# Nanobody variants against a cupin domain protein

The target was (S)-ureidoglycine aminohydrolase cupin domain-containing protein.

Target sequence: MSTTKWIDTDEYPLDHEPIEDWQRVDGSAAAGDEDSAARGEPTTAFAQLGTIAGADYGLWEMKAGTMRDVEGEEVFLVIRGTGRIDFDEPALAPIELAPGSLVRLEDGMKTRWYVDEAPLRKLFIAPSD

Starting nanobody, numbered sequentially: EVQLVESGGGVVQPGGSLRLSCAASGFLFSAHVMYWYRQAAGIERELIASIVGYVYEDYVDSVKGRFTISRDNSENTMYLQMNSLRAEDTGLYYCASARRRSGTVSGNANDYWGQGTLVTVSS

Backbone model:
């Protein structure tokens, strides 16, 4: 019997990678920055699941920790985990994240992500290339 | 169709300068991390500079202080200003890009590559 494509978003496996050097929030330019690297860093993962009507959709997640980012145009729904987004540019009120949080990000926003109860997993939808 | 087209390469004496351009079309340029790679004869391509947005730049040690990466999203163009050029900078220079998805660049693979522009540093 055939069925339409479906996945369990909680169980879908994602392969994690280290964050990039520029994403480190506690990465000061001073000598001796090895202290912050020794504390363990969050990893992130994503998988594109498909495309519909000119938008890509998929899953993303972040393990416990902190990172900075530059956002693209996106809407996302938190599936699992808790955390917070701080906005450095433009200056906006922080958003607390929990399962069910639906968030719209604009291209060019400078953010900091904090994940407490990990992993924080989200379904994202963003413009296709 | 997607295109990345490098220009600005040429022959220059040691100590000289060149400015490379990478003109992009056919994809959402602002959503991509942009990269410069170079390849000397008989060697694998080397990542030499990267830029995320207008703010986060990174360089390999051998070019720090001499090369500056920049971009202009309104012109869909990336640049590499190369100063104090040395013979070991000779090679084919490629631009490349990878789409960022919620702060994550997928693996080590770039989505798009240019054809390269040749830089020759000789007296």
């Amino acid at each position: 019997m055939s069925t339409t494509k479906w996945i369990d978003t909680d169980e879908y496996p994602l392969d994690h990678e280290p964050i990039e050097d520029w994403q480190r929030v506690d990465g000061s330019a001073a000598a001796g920055d090895e202290d912050s690297a020794a504390r363990g860093e969050p990893t992130t993962a994503f998988a594109q699941l498909g495309t519909i009507a000119g938008a890509d959709y998929g899953l993303w997640e972040m393990k416990a920790g902190t990172m900075r980012d530059v956002e693209g145009e996106e809407v996302f729904l938190v599936i699992r985990g808790t955390g917070r987004i701080d906005f450095d540019e433009p200056a906006l009120a922080p958003i607390e994240l929990a399962p069910g949080s639906l968030v719209r990000l604009e291209d060019g926003m400078k953010t900091r992500w904090y994940v407490d109860e990990a992993p924080l997993r989200k379904l994202f939808i963003a413009p296709s290339d | 169709e997607v295109q990345l087209v490098e220009s600005g390469g040429g022959v220059v004496q040691p100590g000289g300068s060149l400015r490379l351009s990478c003109a992009a079309s056919g994809f959402l340029f602002s959503a991509h991390v942009m990269y410069w790679y170079r390849q000397a004869a008989g060697i694998e391509r080397e990542l030499i500079a990267s830029i995320v947005g207008y703010v986060y730049e990174d360089y390999v040690d051998s070019v720090k202080g001499r090369f500056t990466i920049s971009r202009d999203n309104s012109e869909n163009t990336m640049y590499l200003q190369m100063n104090s050029l040395r013979a070991e900078d000779t090679g084919l220079y490629y631009c490349a890009s990878a789409r960022r998805r919620s702060g994550t660049v997928s693996g080590n693979a770039n989505d798009y590559w240019g054809q390269g522009t040749l830089v020759t540093v000789s007296s």

All structures were predicted, and every effect on binding was judged from those models rather than measured.

## Trial 1: V105->K + S106->I

In the binder's CDR3 loop, V105 grazed target E17, and S106 grazed target E17 and F46. The variant was a poorer predicted binder, so the start remained the running best. It could not be placed reliably on the target, leaving no evidence that the lysine paired with the nearby glutamate.

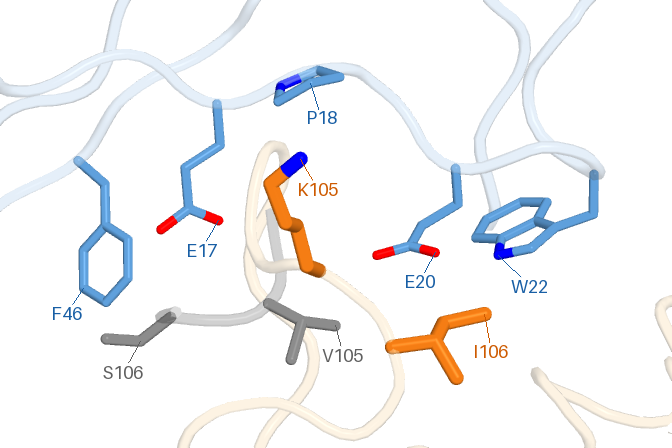
V105->K + S106->I overlaid on the earlier pose, with old side chains gray, new ones orange and target residues, including E17 and F46, blue. The close-ups each come from a single predicted structure, whose polar contacts are dashed; the text counts only contacts that most of the models share.

## Trial 2: Y56->F + R99->N

Binder Y56, in CDR2, lay against target W22, R68 and V70. R99, in CDR3, formed a salt bridge with target D129 and a hydrogen bond to the backbone of target P127. The pair gave a poorer predicted binder and was dropped. No dependable pose emerged. Asparagine is short and neutral, so losing the salt bridge was a plausible cost, though the missing tyrosine hydroxyl may also have mattered.

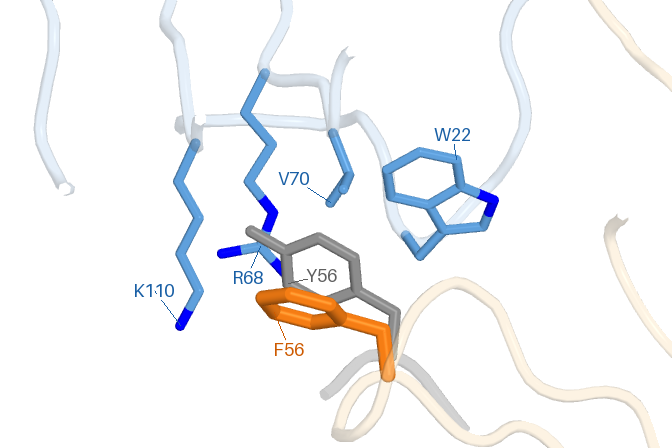
Y56->F overlaid on the earlier pose, beside target W22, R68 and V70.

## Trial 3: R99->H + T104->L

Binder R99 held target P127 and D129, while T104, also in CDR3, hydrogen-bonded to target T44 and W60 and rested on F46. This too was a poorer predicted binder, and it was discarded. Its placement was uncertain, but a mostly neutral histidine would be a weak substitute for arginine, and leucine has no hydroxyl to offer.

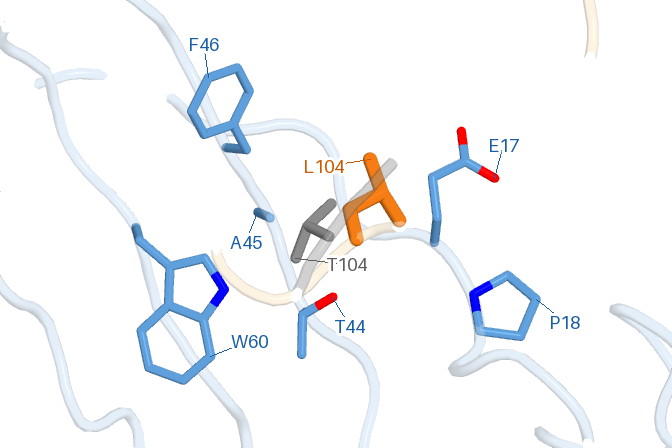
T104->L near target T44, F46 and W60.

## Trial 4: F27->L + S102->R

F27, in the binder's CDR1, leaned on target D129. S102, in CDR3, sat against target W60, bonding to it through the backbone, and also hydrogen-bonded to target E74 and K122. The result was a poorer predicted binder and was not kept. With no trustworthy pose, crowding could only be suspected: arginine needs far more room than serine.

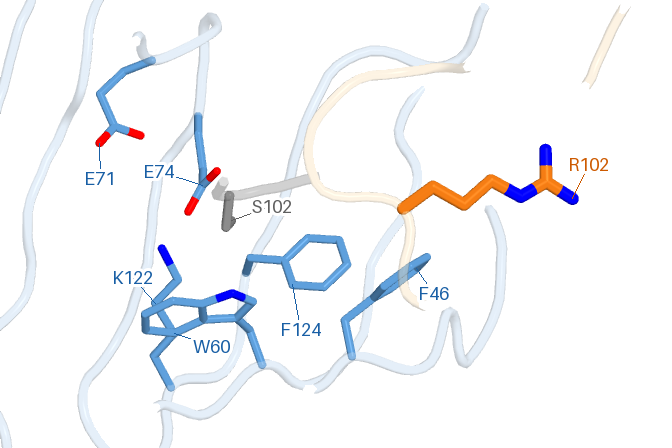
S102->R overlaid on the earlier pose, among target W60, E71, E74 and K122.

## Trial 5: V52->P + V105->H

Binder V52, in CDR2, made nonpolar contact with target W22 and V70, and V105 brushed target E17. The start stayed the running best, since the variant was a poorer predicted binder. Its binding geometry was unresolved. Proline removes a backbone hydrogen-bond donor and restricts the chain, which may have distorted CDR2.

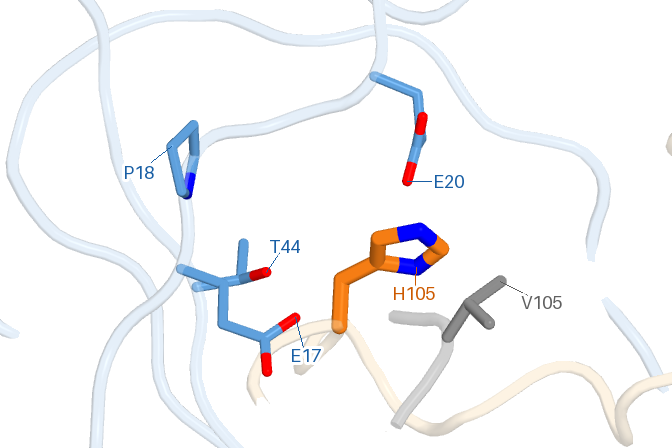
V105->H overlaid on the earlier pose, near target E17, E20 and T44.

## Trial 6: S30->H + Y56->T

Binder S30, in CDR1, only just reached target D107, whereas Y56 covered target W22, R68 and V70. Replacing both produced a poorer predicted binder, which was set aside. The model gave no reliable contacts, but threonine was probably too short to cover the same surface as an aromatic ring.

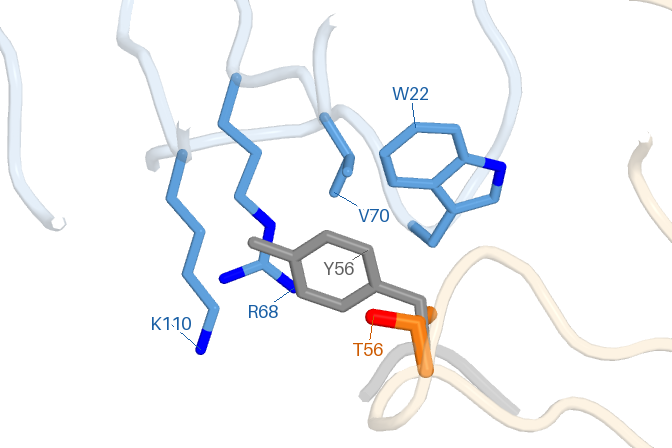
Y56->T overlaid on the earlier pose, facing target W22, R68 and V70.

## Trial 7: Y56->D + R100->V

Both old binder residues touched target W22. Y56 also met target R68 and V70, and R100, in CDR3, formed a salt bridge with target D69. The variant was a poorer predicted binder and went no further. No convincing complex was found, perhaps because the changes removed packing around the tryptophan and a charge pair together.

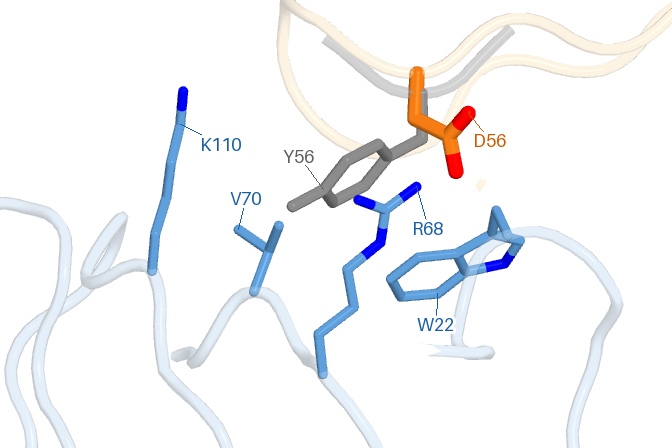
Y56->D overlaid on the earlier pose, with target W22, R68 and V70.

## Trial 8: L28->V + G107->A

Binder L28, in CDR1, hydrogen-bonded through its backbone to target D129. Binder G107, in CDR3, had no persistent contact. These small substitutions made a poorer predicted binder, and neither was retained. The pose was uncertain, and the old contacts did not explain the loss, since valine can make the same backbone bond.

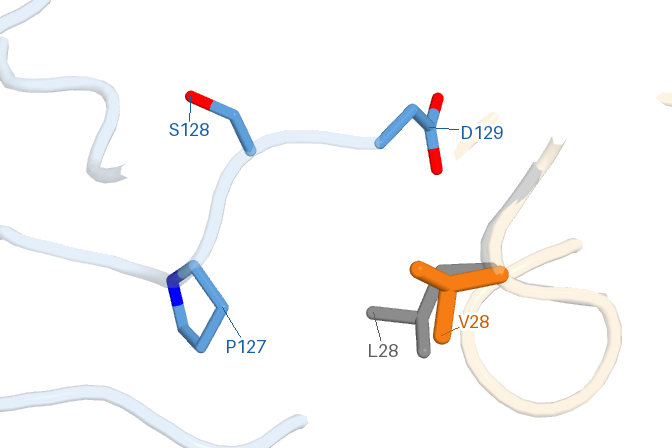
L28->V beside target P127, S128 and D129.

## Trial 9: Y56->R + R100->G

Binder Y56 rested on target W22, R68 and V70, and R100 engaged target W22 and D69. Again the outcome was a poorer predicted binder, leaving the start in place. The variant had no well-defined pose. Arginine may have been repelled by target R68, while glycine may have loosened CDR3.

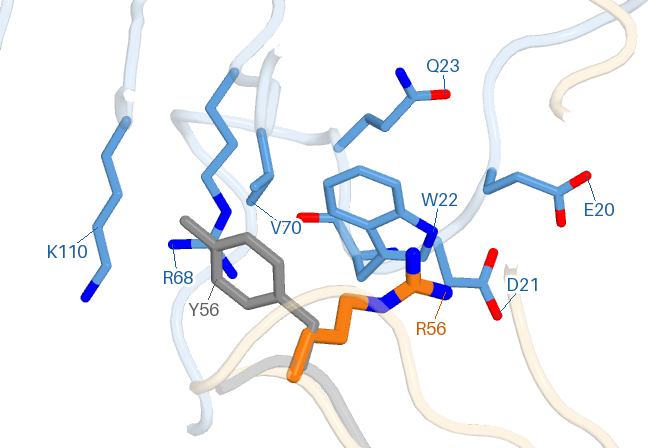
Y56->R overlaid on the earlier pose, near target D21, W22, R68 and V70.

## Trial 10: L28->D + Y54->D

Binder L28 supplied a backbone hydrogen bond to target D129, and Y54, in CDR2, had no lasting contact. The variant was a better predicted binder and became the running best.

Binder D28 only skimmed target D129, and D54 still had no stable partner. Elsewhere, binder R99 gained packing against target D129, and S102 gained a backbone hydrogen bond to target E74. The aspartates' own contacts did not explain the improvement, which may have come indirectly from how the loops settled.

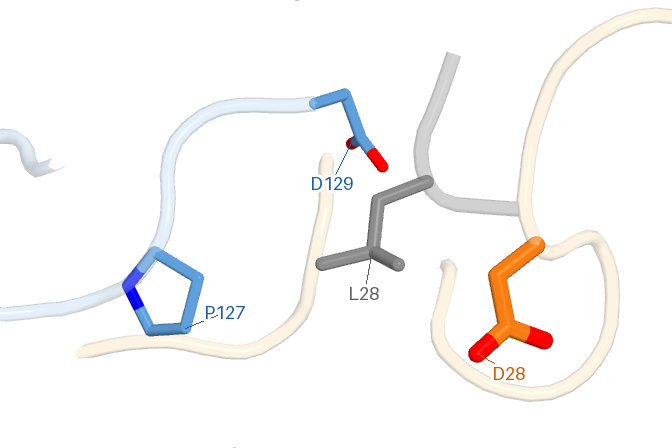
L28->D next to target P127 and D129.

## Trial 11: R101->Y + S106->P

In the running best's CDR3, R101 formed a salt bridge with target D56, and S106 lightly touched target E17 and E20. The changes yielded a far better predicted binder, and both were carried forward.

The pose shifted. Binder Y101 packed against target F46, D56, F124 and A126 and hydrogen-bonded to Q48 and D56, while P106 had no consistent contact. In CDR1, F27 and the D28 backbone engaged target D129, and S30 bonded to target D107. Binder D58 was no longer close to the like-charged target D21, although V52 lost its packing on target V70 and R99 its packing on D129.

Tyrosine probably suited these target strands because its ring could cover nonpolar side chains while its hydroxyl reached polar ones. Proline may also have helped by stiffening the loop, and this trial did not separate the two.

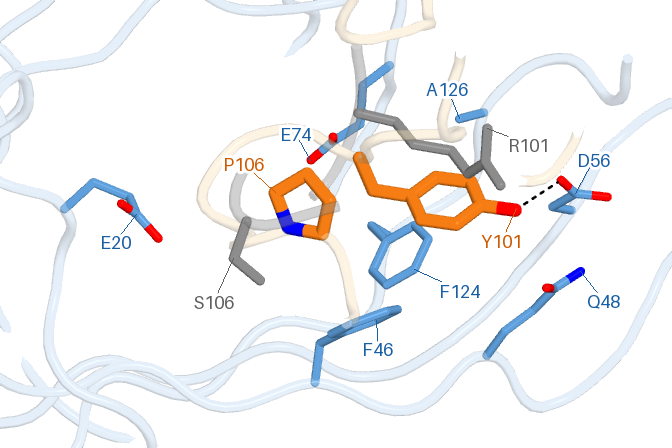
R101->Y + S106->P with target F46, Q48, D56, F124 and A126.

## Trial 12: D28->L + S102->G

Binder D28 made a backbone hydrogen bond to target D129. S102 now lay against target E71 and hydrogen-bonded to E71, E74 and the G72 backbone. A better predicted binder resulted, and it took over as the running best.

The restored L28 kept the backbone bond and added packing along target P127, S128 and D129. G102 made only glancing contact with target D69, V70 and E71, and P106 settled on target F46. Binder R100 lost its contacts with target W22 and D69, and G103 lost a backbone bond to target W60. Leucine may have helped by covering the target's C-terminal residues without placing a negative charge beside D129, and glycine by easing a tight fit.

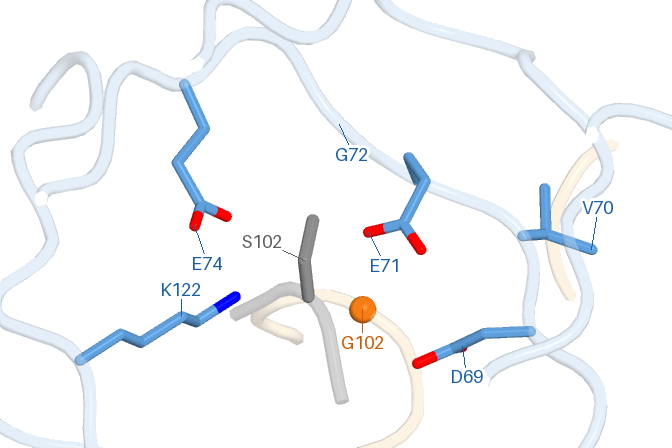
S102->G beside target D69, V70, E71 and E74.

## Trial 13: S30->T + R100->K

Binder S30 hydrogen-bonded to target D107, and R100 to the backbone of target V70. This conservative pair gave a poorer predicted binder and was not adopted.

K100 kept the backbone bond, met target W22 and formed a salt bridge with D69, but T30 scarcely reached target D107. Binder L28 lost packing on target S128 and D129, Y101 lost its bond to target Q48, and D58 again approached target D21. These costs apparently outweighed the gains, which included contacts from binder G103 and T104 to target Q23 and E17, respectively.

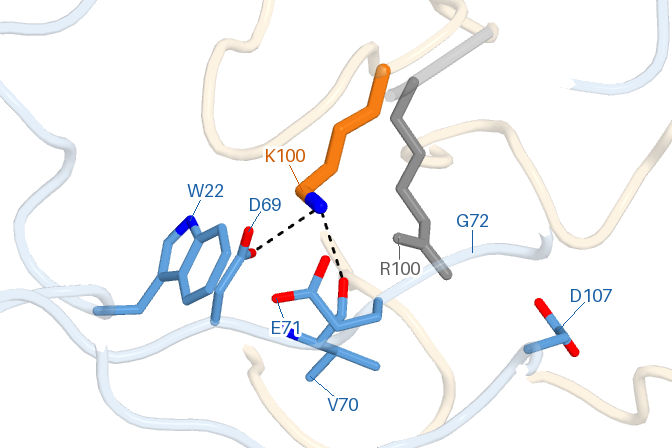
R100->K near target W22, D69 and V70.

## Trial 14: F27->W + Y101->R

Binder F27 rested on target D129, while Y101 covered the target patch around F46 and F124 and bonded to Q48 and D56. The variant was a far poorer predicted binder, so the running best stood.

In a shifted pose, R101 touched target F46 and paired with D56 but did not engage Q48, F124 or A126. W27 had no regular contact, and L28 lost its hold on target S128 and D129. Together with trial 11, this suggested that tyrosine's broad fit was worth more than a salt bridge, though each comparison included a second change.

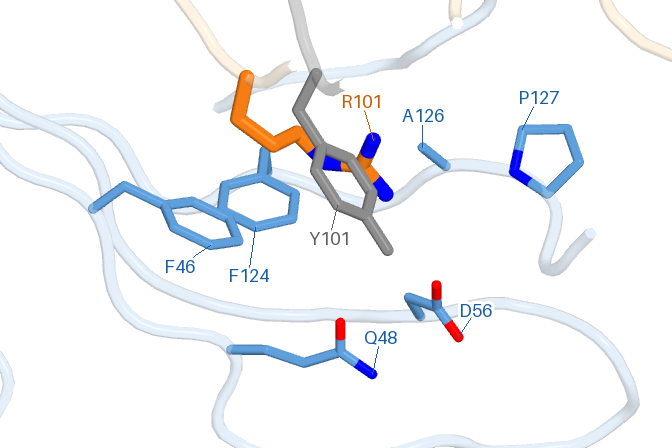
Y101->R among target F46, Q48, D56, F124 and A126.

## Trial 15: L28->K + Y56->S

Binder L28 ran along target P127, S128 and D129, and Y56 lay on target W22, R68 and V70. Changing them made a poorer predicted binder, which was discarded.

K28 retained the P127 contact and the backbone bond to D129, and added a salt bridge with target E73. S56 made no sustained contact. As the pose moved, binder V55 and E57 met target W22 and D54 paired with target K110, but Y101 lost target Q48 and A126. The new charge pairs seemingly could not make up for the missing ring and the disturbed fit of Y101.

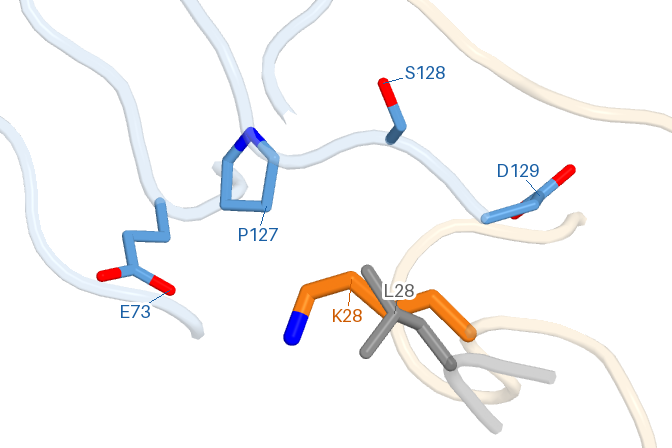
L28->K with target E73, P127, S128 and D129.

## Trial 16: F27->Y + G102->A

Binder F27 packed against target D129, and G102 grazed target D69, V70 and E71. The running best was kept, as this was a poorer predicted binder.

Y27 preserved the packing, A102 made a backbone hydrogen bond to target W60, and R100 regained target W22 and D69. However, binder L28 lost its contacts with target S128 and D129, including the backbone bond. Either the added methyl or the added hydroxyl may have nudged CDR1 out of position.

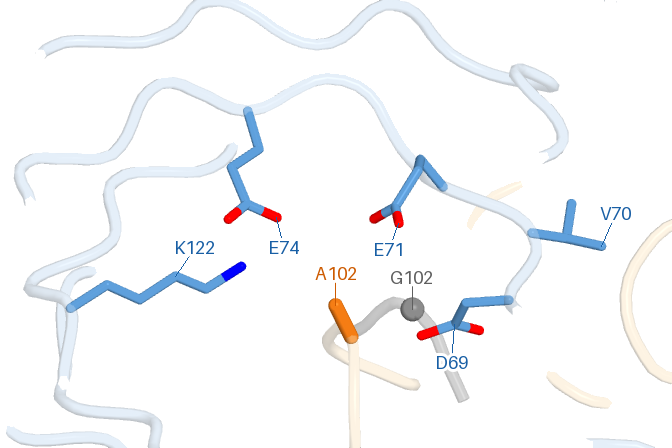
G102->A near target D69, V70, E71 and E74.

## Trial 17: Y56->W + G102->K

Binder Y56 sat on target W22, R68 and V70, with G102 lightly touching target D69, V70 and E71. The pair produced a far poorer predicted binder and was rejected. No credible pose remained to inspect. Lysine may have been too bulky at binder position 102, as suspected for arginine, and tryptophan may not have fitted the tyrosine's site.

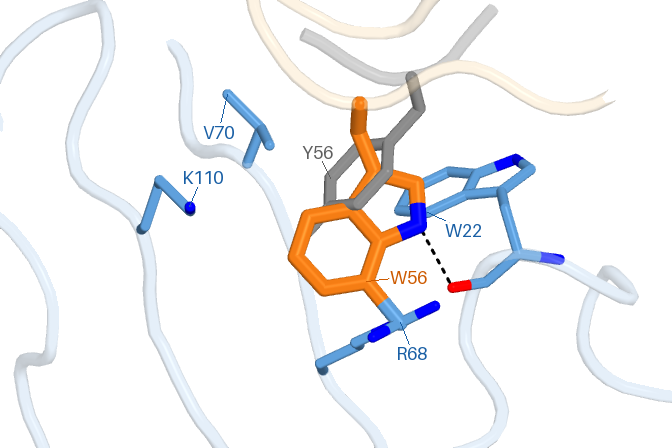
Y56->W beside target W22, R68, V70 and K110.

## The overall best design

The trial 12 design was the best overall and a far better predicted binder than the start, with a confidently modelled interface. Its net changes were Y54->D + R101->Y + S102->G + S106->P.

Final sequence: EVQLVESGGGVVQPGGSLRLSCAASGFLFSAHVMYWYRQAAGIERELIASIVGDVYEDYVDSVKGRFTISRDNSENTMYLQMNSLRAEDTGLYYCASARRYGGTVPGNANDYWGQGTLVTVSS

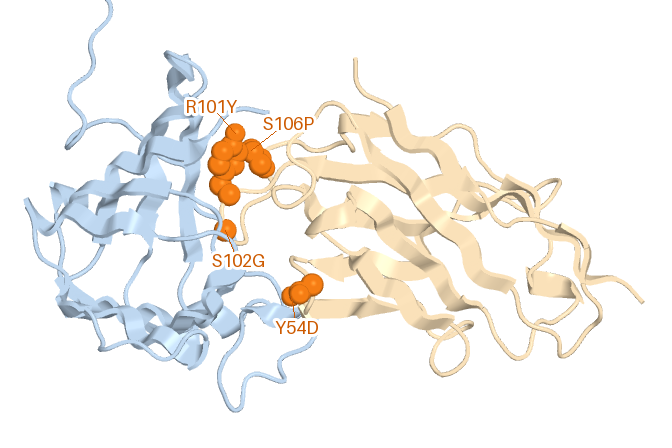
The final complex, with the target pale blue, the binder pale orange and side chains that differ from the start as orange spheres.

## What the predictions favored

In the binder's CDR3, the predictions favored tyrosine at 101, covering target F46, F124 and A126 and hydrogen-bonding to Q48 and D56. Binder T104 and P106 added packing around target F46. Arginine at 99 suited the acidic target D56 and D129, while R100 bonded to the target V70 backbone and G103 to target D69. Position 102 fared best as glycine and tolerated serine.

In CDR2, the models favored tyrosine at 56 against target W22, R68 and V70, supported by valines at 52 and 55 on target W22 and K110, respectively. Every variant that replaced this tyrosine was a poorer predicted binder, even with another aromatic residue. Binder D54 was retained without a clear contact role.

In CDR1, nonpolar F27 and L28 and a hydrogen-bonding H32 gathered around target D129, and the small hydroxyl side chain of S30 reached target D107.

The predictions argued against long, charged side chains at binder position 102, against replacing Y56, R99 or Y101, and against gaining a salt bridge at the expense of these packed contacts. Because all changes came in pairs, each single-position preference remained an inference.